The target was a bacterial Roadblock/LAMTOR2 domain-containing protein.

Target sequence: MDELLQEIKMLPGVKGVFVYIGHPDIIFSDVPEGYDHAILKQIEVSVERIFKMNTPCHLSVNSVEMLFDDTMLMIKHVGKDSGIVALCEPNANFALINMTSNMLISELAQATLKAQANPEEAMKAPSAKKAGKPAKDFSLASQQEPLKSAIPVWQNAMAKAIGPIAEMIVRETVEKWFEAGDCTKQRFEELVNMFCKEIGNANLEKEFRQDVTKQLAN

Starting minibinder sequence: SDATLRRSDAGVEIVLILRPDGSYRLFVAVTDLSELDRVTRLVRRHADFFLEQYEAVGRTLTGN

In silico complex, binder last:
């Protein structure tokens, strides 16, 4: 990863470069001061919205260029949830930067797949950055995986145990869990234990656990 | 003139260029003219969405 970033960073007019992999915390970067991790993450969100339009709209946009007063962003789609962004002077040699990026796209695709497969190993690279997370947004997180598909399952199962109050209890319990740590499937067992405390009846807890395990196993 | 056909030796490349005046340019690196027309119509249909993302990045870069 680091060598690929350097090949773009060294080009005339390139102020910085970063690669994102769709991971909530990890970005690979070599950028000037002032481009903190939260800024890079927000750029990723906006750019990935453009690339994610490709499927429903039957588009094949694989490059985006955004011209601002003091910066040109040159952006390439690399693979699923992954891309490279060059932060360029407005008078940079864009043809050279574009040609070099295209020559590296296959190696970038391989490096991002490797990083996506093993994020813990990927964090050992010098270019890898892990922020303190952006201010947590439960409304946004609940509209994304893993919570998007899981919350309806939990709500339906809880409603069988505690009735119409289930939606409120599930929301409050998931929010508390979300604030307490990373939003990962590995922590779902912790969350199920929190739901069971809200039920407070051994038979209903057993039914809840069986229902959730069956539906989320698929 | 918001779309330009470009030939490519290495395959298909579609480049969306977003500008401060709310305009865009589109480079399509294919020889199939029906693909150029299709892509141009779809980009125009969703132009407000693409420019919204451009503006969001611009706010991020200026710290607003």
């Amino acid at each position: 990863m680091d060598e690929l970033l350097q090949e773009i960073k060294m080009l005339p007019g390139v102020k910085g470069v970063f690669v994102y992999i769709g991971h909530p915390d990890i970005i690979f970067s070599d950028v000037p001061e002032g481009y903190d991790h939260a800024i890079l993450k927000q750029i990723e969100v906006s750019v990935e919205r453009i690339f994610k339009m490709n499927t429903p709209c039957h588009l094949s946009v694989n490059s985006v260029e955004m011209l601002f007063d003091d910066t040109m962003l040159m952006i390439k789609h690399v693979g699923k949830d992954s891309g490279i962004v060059a932060l360029c002077e407005p008078n940079a040699n864009f043809a050279l930067i574009n040609m070099t990026s295209n020559m590296l796209i296959s190696e970038l695709a391989q490096a991002t797949l490797k990083a996506q497969a093993n994020p813990e190993e990927a964090m050992k690279a010098p270019s890898a950055k892990k922020a303190g997370k952006p201010a947590k947004d439960f409304s946004l997180a609940s509209q994304q995986e893993p919570l998007k598909s899981a919350i309806p399952v939990w709500q339906n199962a809880m409603a069988k145990a505690i009735g119409p109050i289930a939606e409120m209890i599930v929301r409050e319990t998931v929010e508390k869990w979300f604030e307490a740590g990373d939003c990962t499937k590995q922590r779902f067992e912790e969350l199920v234990n929190m739901f069971c405390k809200e039920i407070g009846n051994a038979n209903l807890e057993k039914e809840f656990r069986q229902d959730v395990t069956k539906q989320l196993a698929n | 003139s918001d779309a330009t056909l470009r030939r490519s030796d290495a395959g298909v490349e579609i480049v969306l260029i977003l500008r401060p005046d709310g305009s865009y340019r589109l480079f399509v690196a294919v020889t199939d003219l029906s693909e150029l027309d299709r892509v141009t119509r779809l980009v125009r249909r969703h132009a407000d969405f693409f420019l919204e993302q451009y503006e969001a990045v611009g706010r991020t870069l200026t710290g607003n």

All structures and binding effects described here were predicted by computation rather than measured in a laboratory.

## Trial 1: Gly58→Tyr

Gly58, in the binder's helix, only grazed target Phe68. When tyrosine was introduced, the prediction was tighter binding than for the starting design, and the variant became the current lead. Tyr58 packed against target Phe68, and binder Glu13 gained a hydrogen bond to target Asn98. The aromatic ring probably covered nonpolar surface that glycine, lacking a side chain, could not reach.

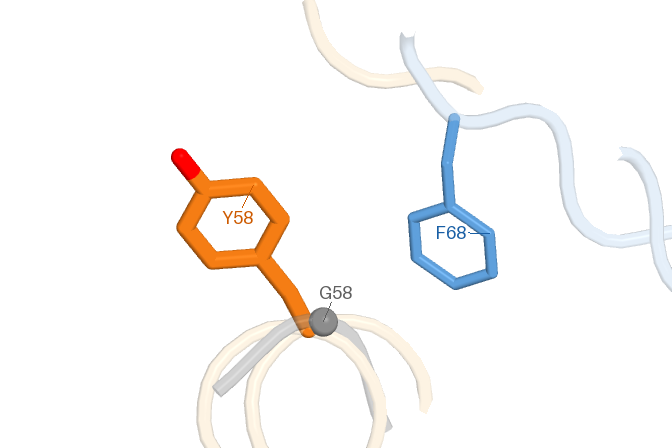
Gly58→Tyr, with the old residue in gray, the new side chain in orange and target Phe68 in blue. The close-ups each come from a single predicted structure, whose polar contacts are dashed; the text goes by what most predictions agree on, which may be fewer bonds.

## Trial 2: Leu18→Ala + Val57→Lys

Leu18, on the binder's second strand, made backbone hydrogen bonds with target Glu65 and Leu67 and rested against Met66. The binder's helical Val57 touched target Ile43, Met66 and Phe68. The model estimated that the two mutations greatly diminished binding, and both were discarded. No reliable bound arrangement emerged. Lost packing and a charge in a hydrophobic patch were both plausible causes, but their effects could not be separated.

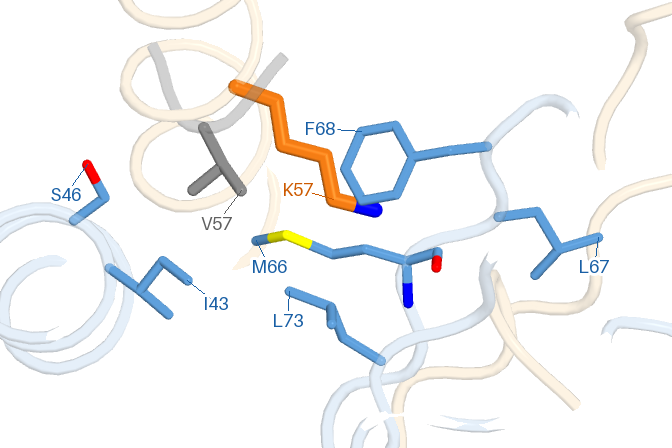
Val57→Lys laid onto the earlier pose, near target Ile43, Met66 and Phe68.

## Trial 3: Arg38→Ser

Arg38, in the binder's helix, hydrogen-bonded to the backbone of target His58. Predicted binding by the serine variant trailed that of the current lead, so arginine stayed. Ser38 made no stable contact, and the binder also lost the contacts of Glu13 with target Lys76 and Asn98 and of Val39 with target Leu59. Serine was probably too short to reach the target's loop.

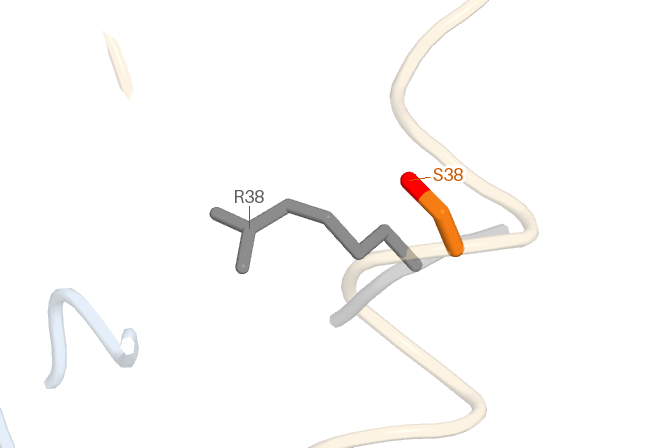
Arg38→Ser, with the old binder laid onto the new pose and no target residue close enough to draw.

## Trial 4: Leu18→Trp

Binder Leu18, which paired with target Glu65 and Leu67 and touched Met66, was next replaced by tryptophan. The result was a looser predicted binder than the current lead and was set aside. The binder shifted, and Trp18 kept only the backbone bond to target Leu67. Hydrogen bonds elsewhere to target Asn62 and Asn98 also disappeared. The bulky indole may have fitted poorly beside the paired strands.

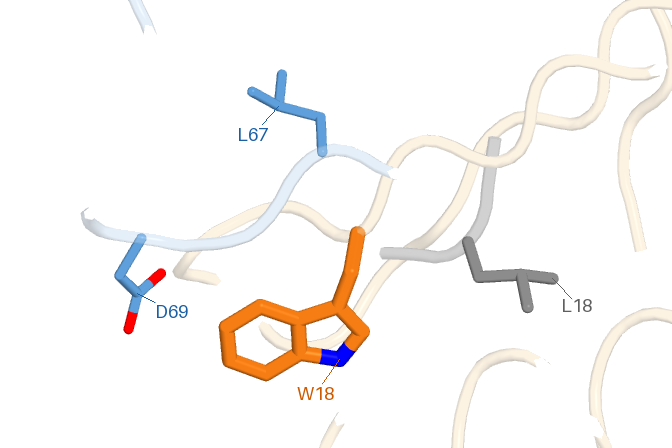
Leu18→Trp near target Leu67 and Asp69.

## Trial 5: Arg7→Leu

Arg7, on the binder's first strand, had no lasting contact with the target. Introducing leucine gave far tighter predicted binding, and this variant, still carrying Tyr58, became the current lead.

Leu7 packed against target Val61 and Val64, and the binder repositioned. Its Thr4 and Arg6 formed backbone hydrogen bonds with target Leu67 and Glu65, respectively, while its Leu5 met target Met66. Binder Val12 and Glu13 lost their polar contacts. A hydrophobic side chain probably suited the two valines much better than a charged one, allowing the first strand to pair with the stretch of target previously held by the second.

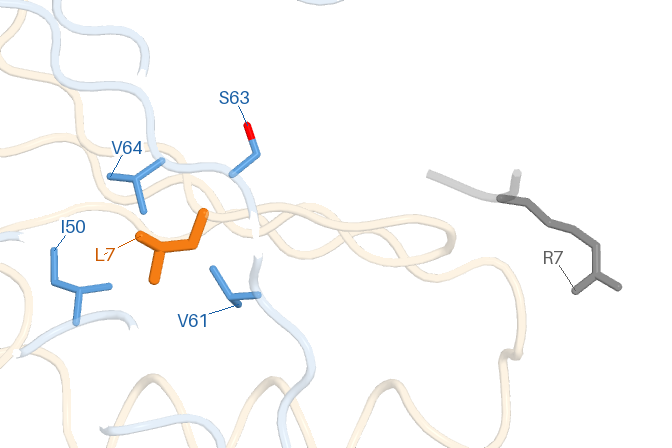
Arg7→Leu near target Ile50, Val61 and Val64, with the old binder laid onto the new pose.

## Trial 6: Leu42→Glu + Tyr54→Leu

In the binder's helix, Leu42 touched target Cys57 and Leu59, while Tyr54 lay against target Met66, Leu67 and Phe68 and hydrogen-bonded to the Leu67 backbone. The model estimated that the pair of mutations boosted binding, and both joined the current lead.

Glu42 retained target Cys57, and Leu54 retained target Met66 and Phe68. Binder Ala3 and Leu5 gained packing with target Phe68 and Ile50, respectively, although binder Asp9 left target Asn62. The smaller Leu54 may have let the first strand settle closer, but neither mutation was tested alone.

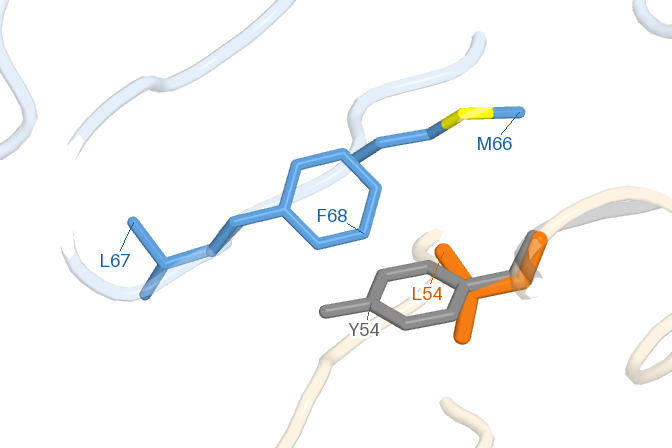
Tyr54→Leu beside target Met66, Leu67 and Phe68.

## Trial 7: Arg38→Tyr

Binder Arg38 now hydrogen-bonded to the backbones of target Cys57 and His58. Predicted binding by the tyrosine variant resembled that of the current lead, which was retained. Tyr38 kept the bond to Cys57 and leaned against His58. Together with the serine result, this suggested that the position needed reach and a hydrogen-bond donor more than a positive charge.

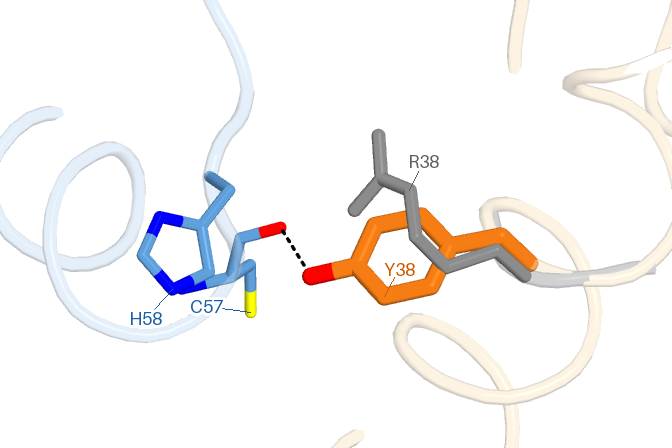
Arg38→Tyr beside target Cys57 and His58.

## Trial 8: Leu7→Pro + Leu54→Ala

Binder Leu7 touched target Val61 and Val64, and binder Leu54 touched target Met66 and Phe68. The double mutant was evaluated as a looser predicted binder than the current lead and was dropped. Pro7 had no stable contact, and Ala54 reached only Met66. The binder shifted, losing contacts at its Ser1, Ala3 and Thr4 while gaining others with target Ser60 and Asn62. Proline, lacking a backbone NH, may have disrupted the strand, and alanine offered less packing surface, but either could have been responsible.

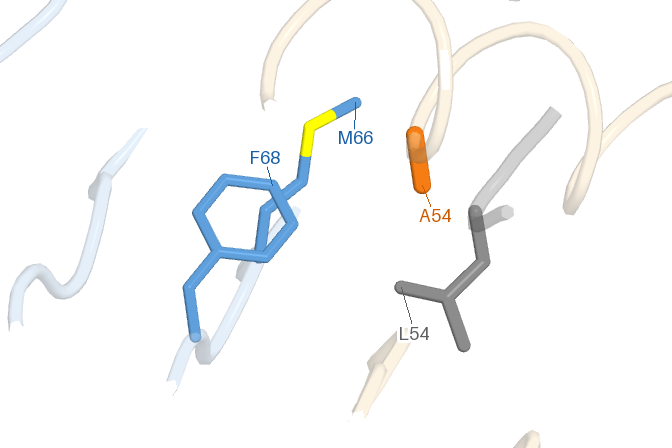
Leu54→Ala near target Met66 and Phe68.

## Trial 9: Phe50→Tyr

Phe50, in the binder's helix, rested on target Ile50 and Met53. When tyrosine was introduced, predicted binding held steady, and phenylalanine stayed. Tyr50 touched the same partners, suggesting that the ring did the work and the hydroxyl added little.

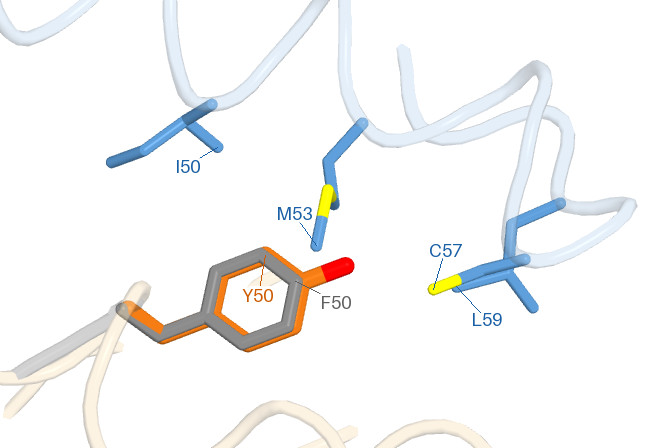
Phe50→Tyr beside target Ile50 and Met53.

## Trial 10: Leu61→Met

Leu61, near the end of the binder's helix, contacted target Tyr35, Phe68 and Thr71. The model estimated that methionine left binding essentially unchanged, so it was not adopted. Met61 kept Phe68 and Thr71 but exchanged Tyr35 for target Ile43 and Leu73. The flexible side chain apparently found different but equivalent packing.

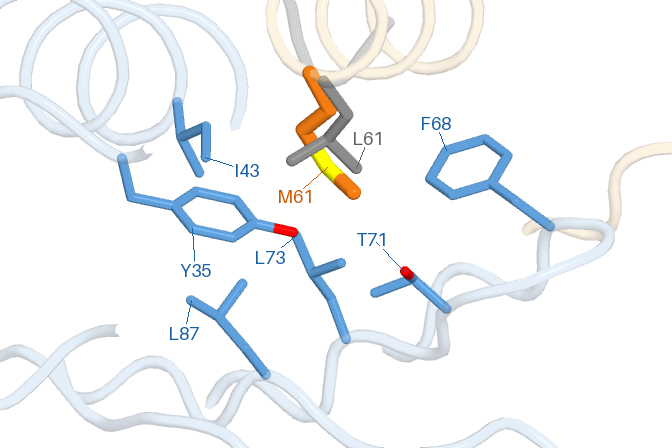
Leu61→Met among target Tyr35, Ile43, Phe68, Thr71 and Leu73.

## Trial 11: Pro20→Asp + Val43→Ile

Pro20, in a binder loop, had no consistent target contact, and the binder's helical Val43 only brushed target Leu59. Computed binding by the double mutant resembled that of the current lead, and neither mutation was kept. Asp20 found no partner and Ile43 still just brushed Leu59, so both positions seemed peripheral.

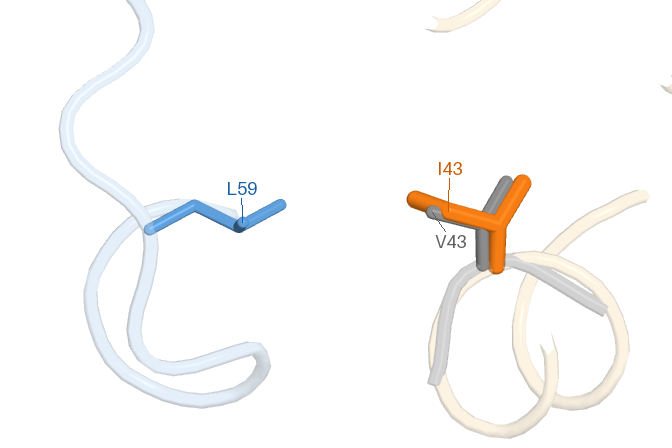
Val43→Ile near target Leu59.

## Trial 12: Glu42→Gln + Leu54→Met

Binder Glu42 touched target Cys57, while binder Leu54 sat against target Met66 and Phe68. With both replaced, the binder was predicted to be about as tight as the current lead, which stood. Gln42 and Met54 kept those partners, though binder Leu5 lost target Ile50. Unless the two effects cancelled, position 42 did not need a charge, and position 54 accepted another medium-sized hydrophobic residue.

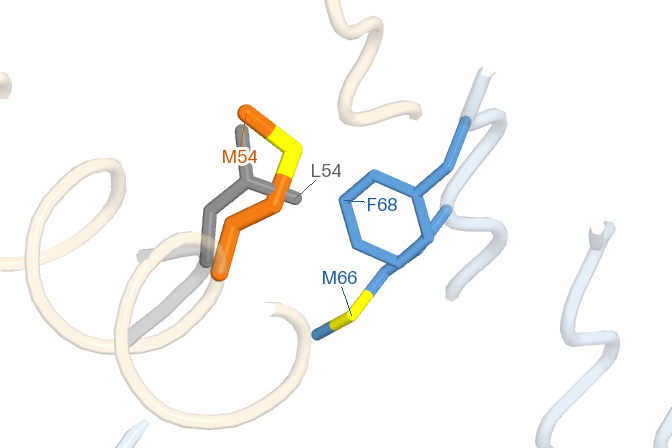
Leu54→Met beside target Met66 and Phe68.

## Trial 13: Thr4→His

Thr4, on the binder's first strand, paired through its backbone with target Leu67. Introducing histidine left predicted binding steady, and threonine remained. His4 kept the bond and added packing against Leu67. However, binder Leu5 lost target Ile50, and binder Glu52 approached the like-charged target Glu198, possibly offsetting the gain.

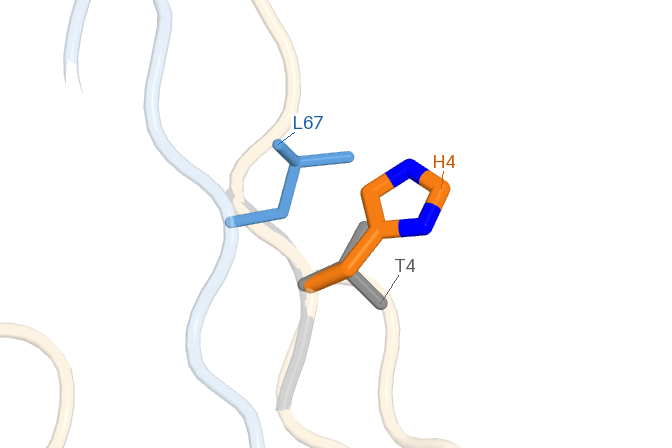
Thr4→His beside target Leu67.

## Trial 14: Val43→Ser

Binder Val43 made only glancing contact with target Leu59. The model estimated that serine did not appreciably change binding, and valine was kept. Ser43 had no stable partner, while binder Leu7 gained packing with target Ile50 and binder Asp9 a hydrogen bond to target Ser60. Position 43 again appeared to contribute little.

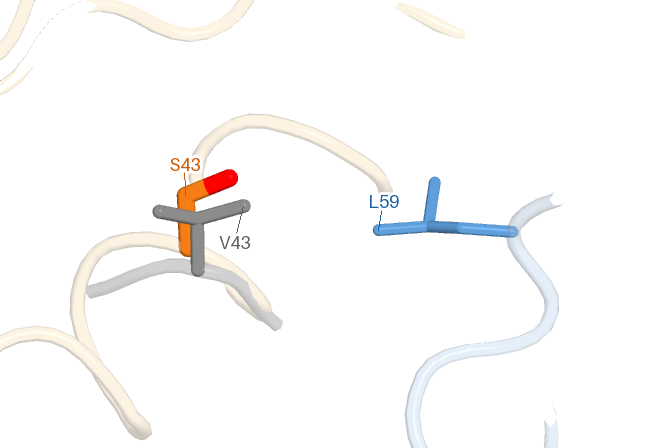
Val43→Ser near target Leu59.

## Trial 15: Ser8→Thr

Ser8, on the binder's first strand, made backbone hydrogen bonds with target Asn62 and Ser63. Modelled binding by the threonine variant was similar to that of the current lead, so serine stayed. Thr8 preserved the pairing, presumably because it depended little on the side chain.

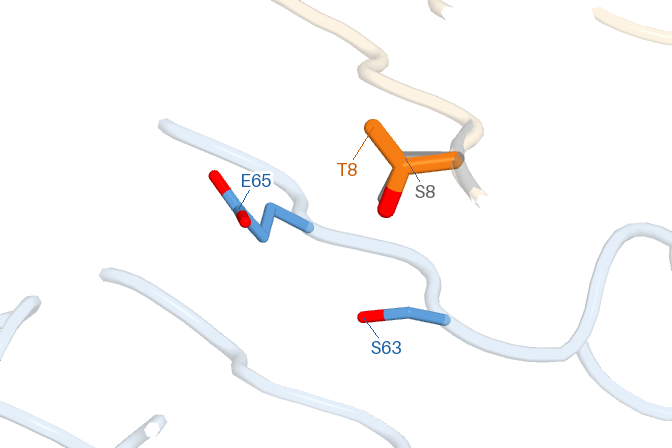
Ser8→Thr near target Ser63 and Glu65.

## Trial 16: Thr60→Ile

Thr60, in the binder's helix, touched target Ile39 and Gln42 and hydrogen-bonded to the latter. The isoleucine variant was predicted to bind about as tightly as the current lead and was not retained. Ile60 lost the hydrogen bond but extended its packing to target Ile43. Binder Gln53 gained a hydrogen bond to target Ser46, and binder Leu61 lost target Tyr35. The gains and losses seemed to balance.

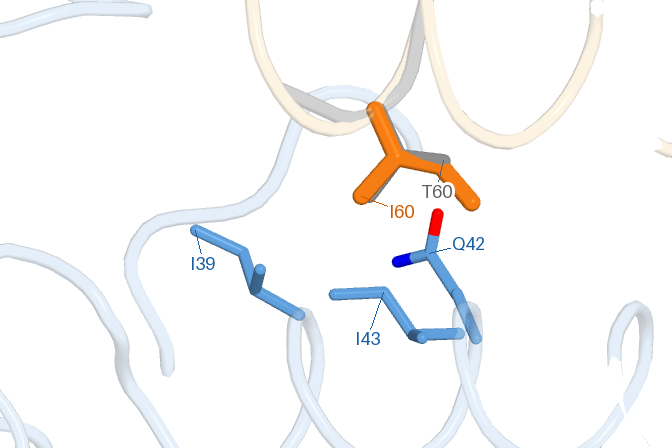
Thr60→Ile beside target Ile39, Gln42 and Ile43.

## Trial 17: Leu7→Met + Glu42→Asp

Binder Leu7 lay against target Val61 and Val64, and binder Glu42 against target Cys57. When both mutations were introduced, predicted binding held level, and the current lead stayed. Met7 touched target Ile50 and Val61, while Asp42 kept Cys57. Binder Ile14 and Phe50 also reached target Leu59 and Cys57, respectively. Methionine probably preserved the hydrophobic anchoring that leucine had supplied.

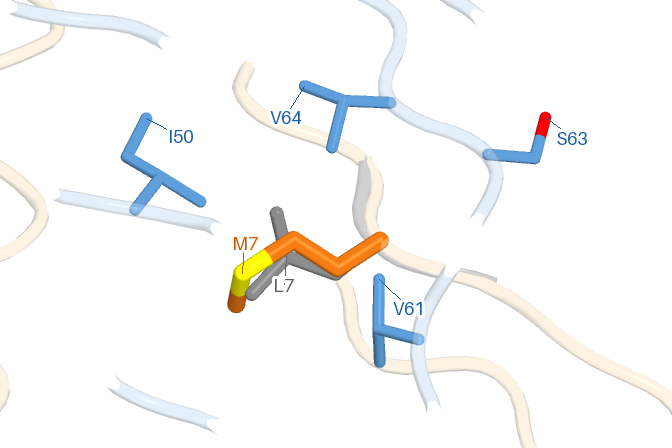
Leu7→Met near target Ile50, Val61 and Val64.

## Trial 18: Gln53→His

Gln53, in the binder's helix, packed against target Arg49 and Ile50. The model estimated that histidine made little difference to binding, and glutamine was kept. His53 retained both partners, touched target Ser46 and hydrogen-bonded to Arg49, while binder Ile14 reached target Leu59. The contacts did not explain why no gain followed.

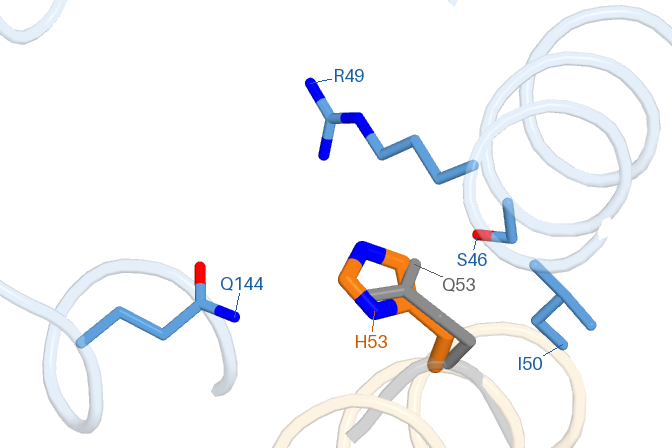
Gln53→His near target Ser46, Arg49 and Ile50.

## The final design

The best design combined Arg7→Leu + Leu42→Glu + Tyr54→Leu + Gly58→Tyr. It was predicted to bind far better than the starting design, with a confidently modelled interface.

Final sequence: SDATLRLSDAGVEIVLILRPDGSYRLFVAVTDLSELDRVTREVRRHADFFLEQLEAVYRTLTGN

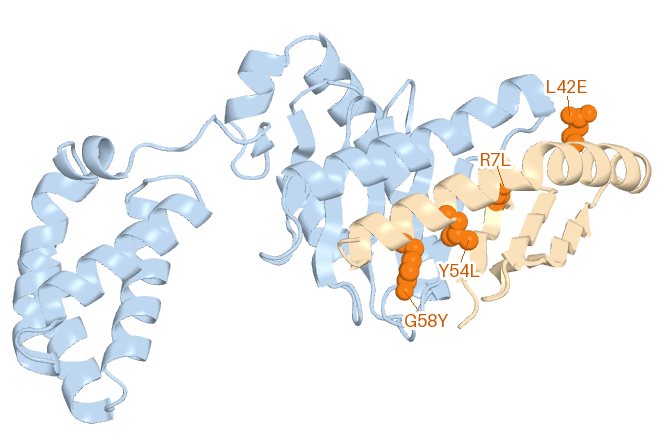
The final complex, with the target in pale blue, the binder in pale orange and the side chains that differ from the start as orange spheres.

The predictions favored a binder that paired a strand with the target's backbone between Asn62 and Leu67, here through binder positions 4, 6 and 8, with Arg6 adding a salt bridge to target Glu65. Between those positions, they favored hydrophobic side chains: Leu5 against target Ile50 and Met66, and especially leucine, or apparently methionine, at position 7 near target Val61.

Along the binder's helix, the favored design presented an aromatic ring at position 50 to target Ile50 and Met53. It surrounded target Phe68 with leucine or methionine at binder positions 54 and 61, valine at 57 and tyrosine at 58. A long hydrogen-bond donor at binder position 38 reached the target's backbone at Cys57, while binder positions 42, 43, 53 and 60 tolerated the alternatives tried.

The predictions disfavored arginine at binder position 7, a short side chain at 38 and, in the original pose, bulky tryptophan at 18. On the less certain evidence of paired mutations, they also argued against proline in the pairing strand, trimming interface leucines to alanine, and placing a charge against the target's hydrophobic Met66 and Phe68.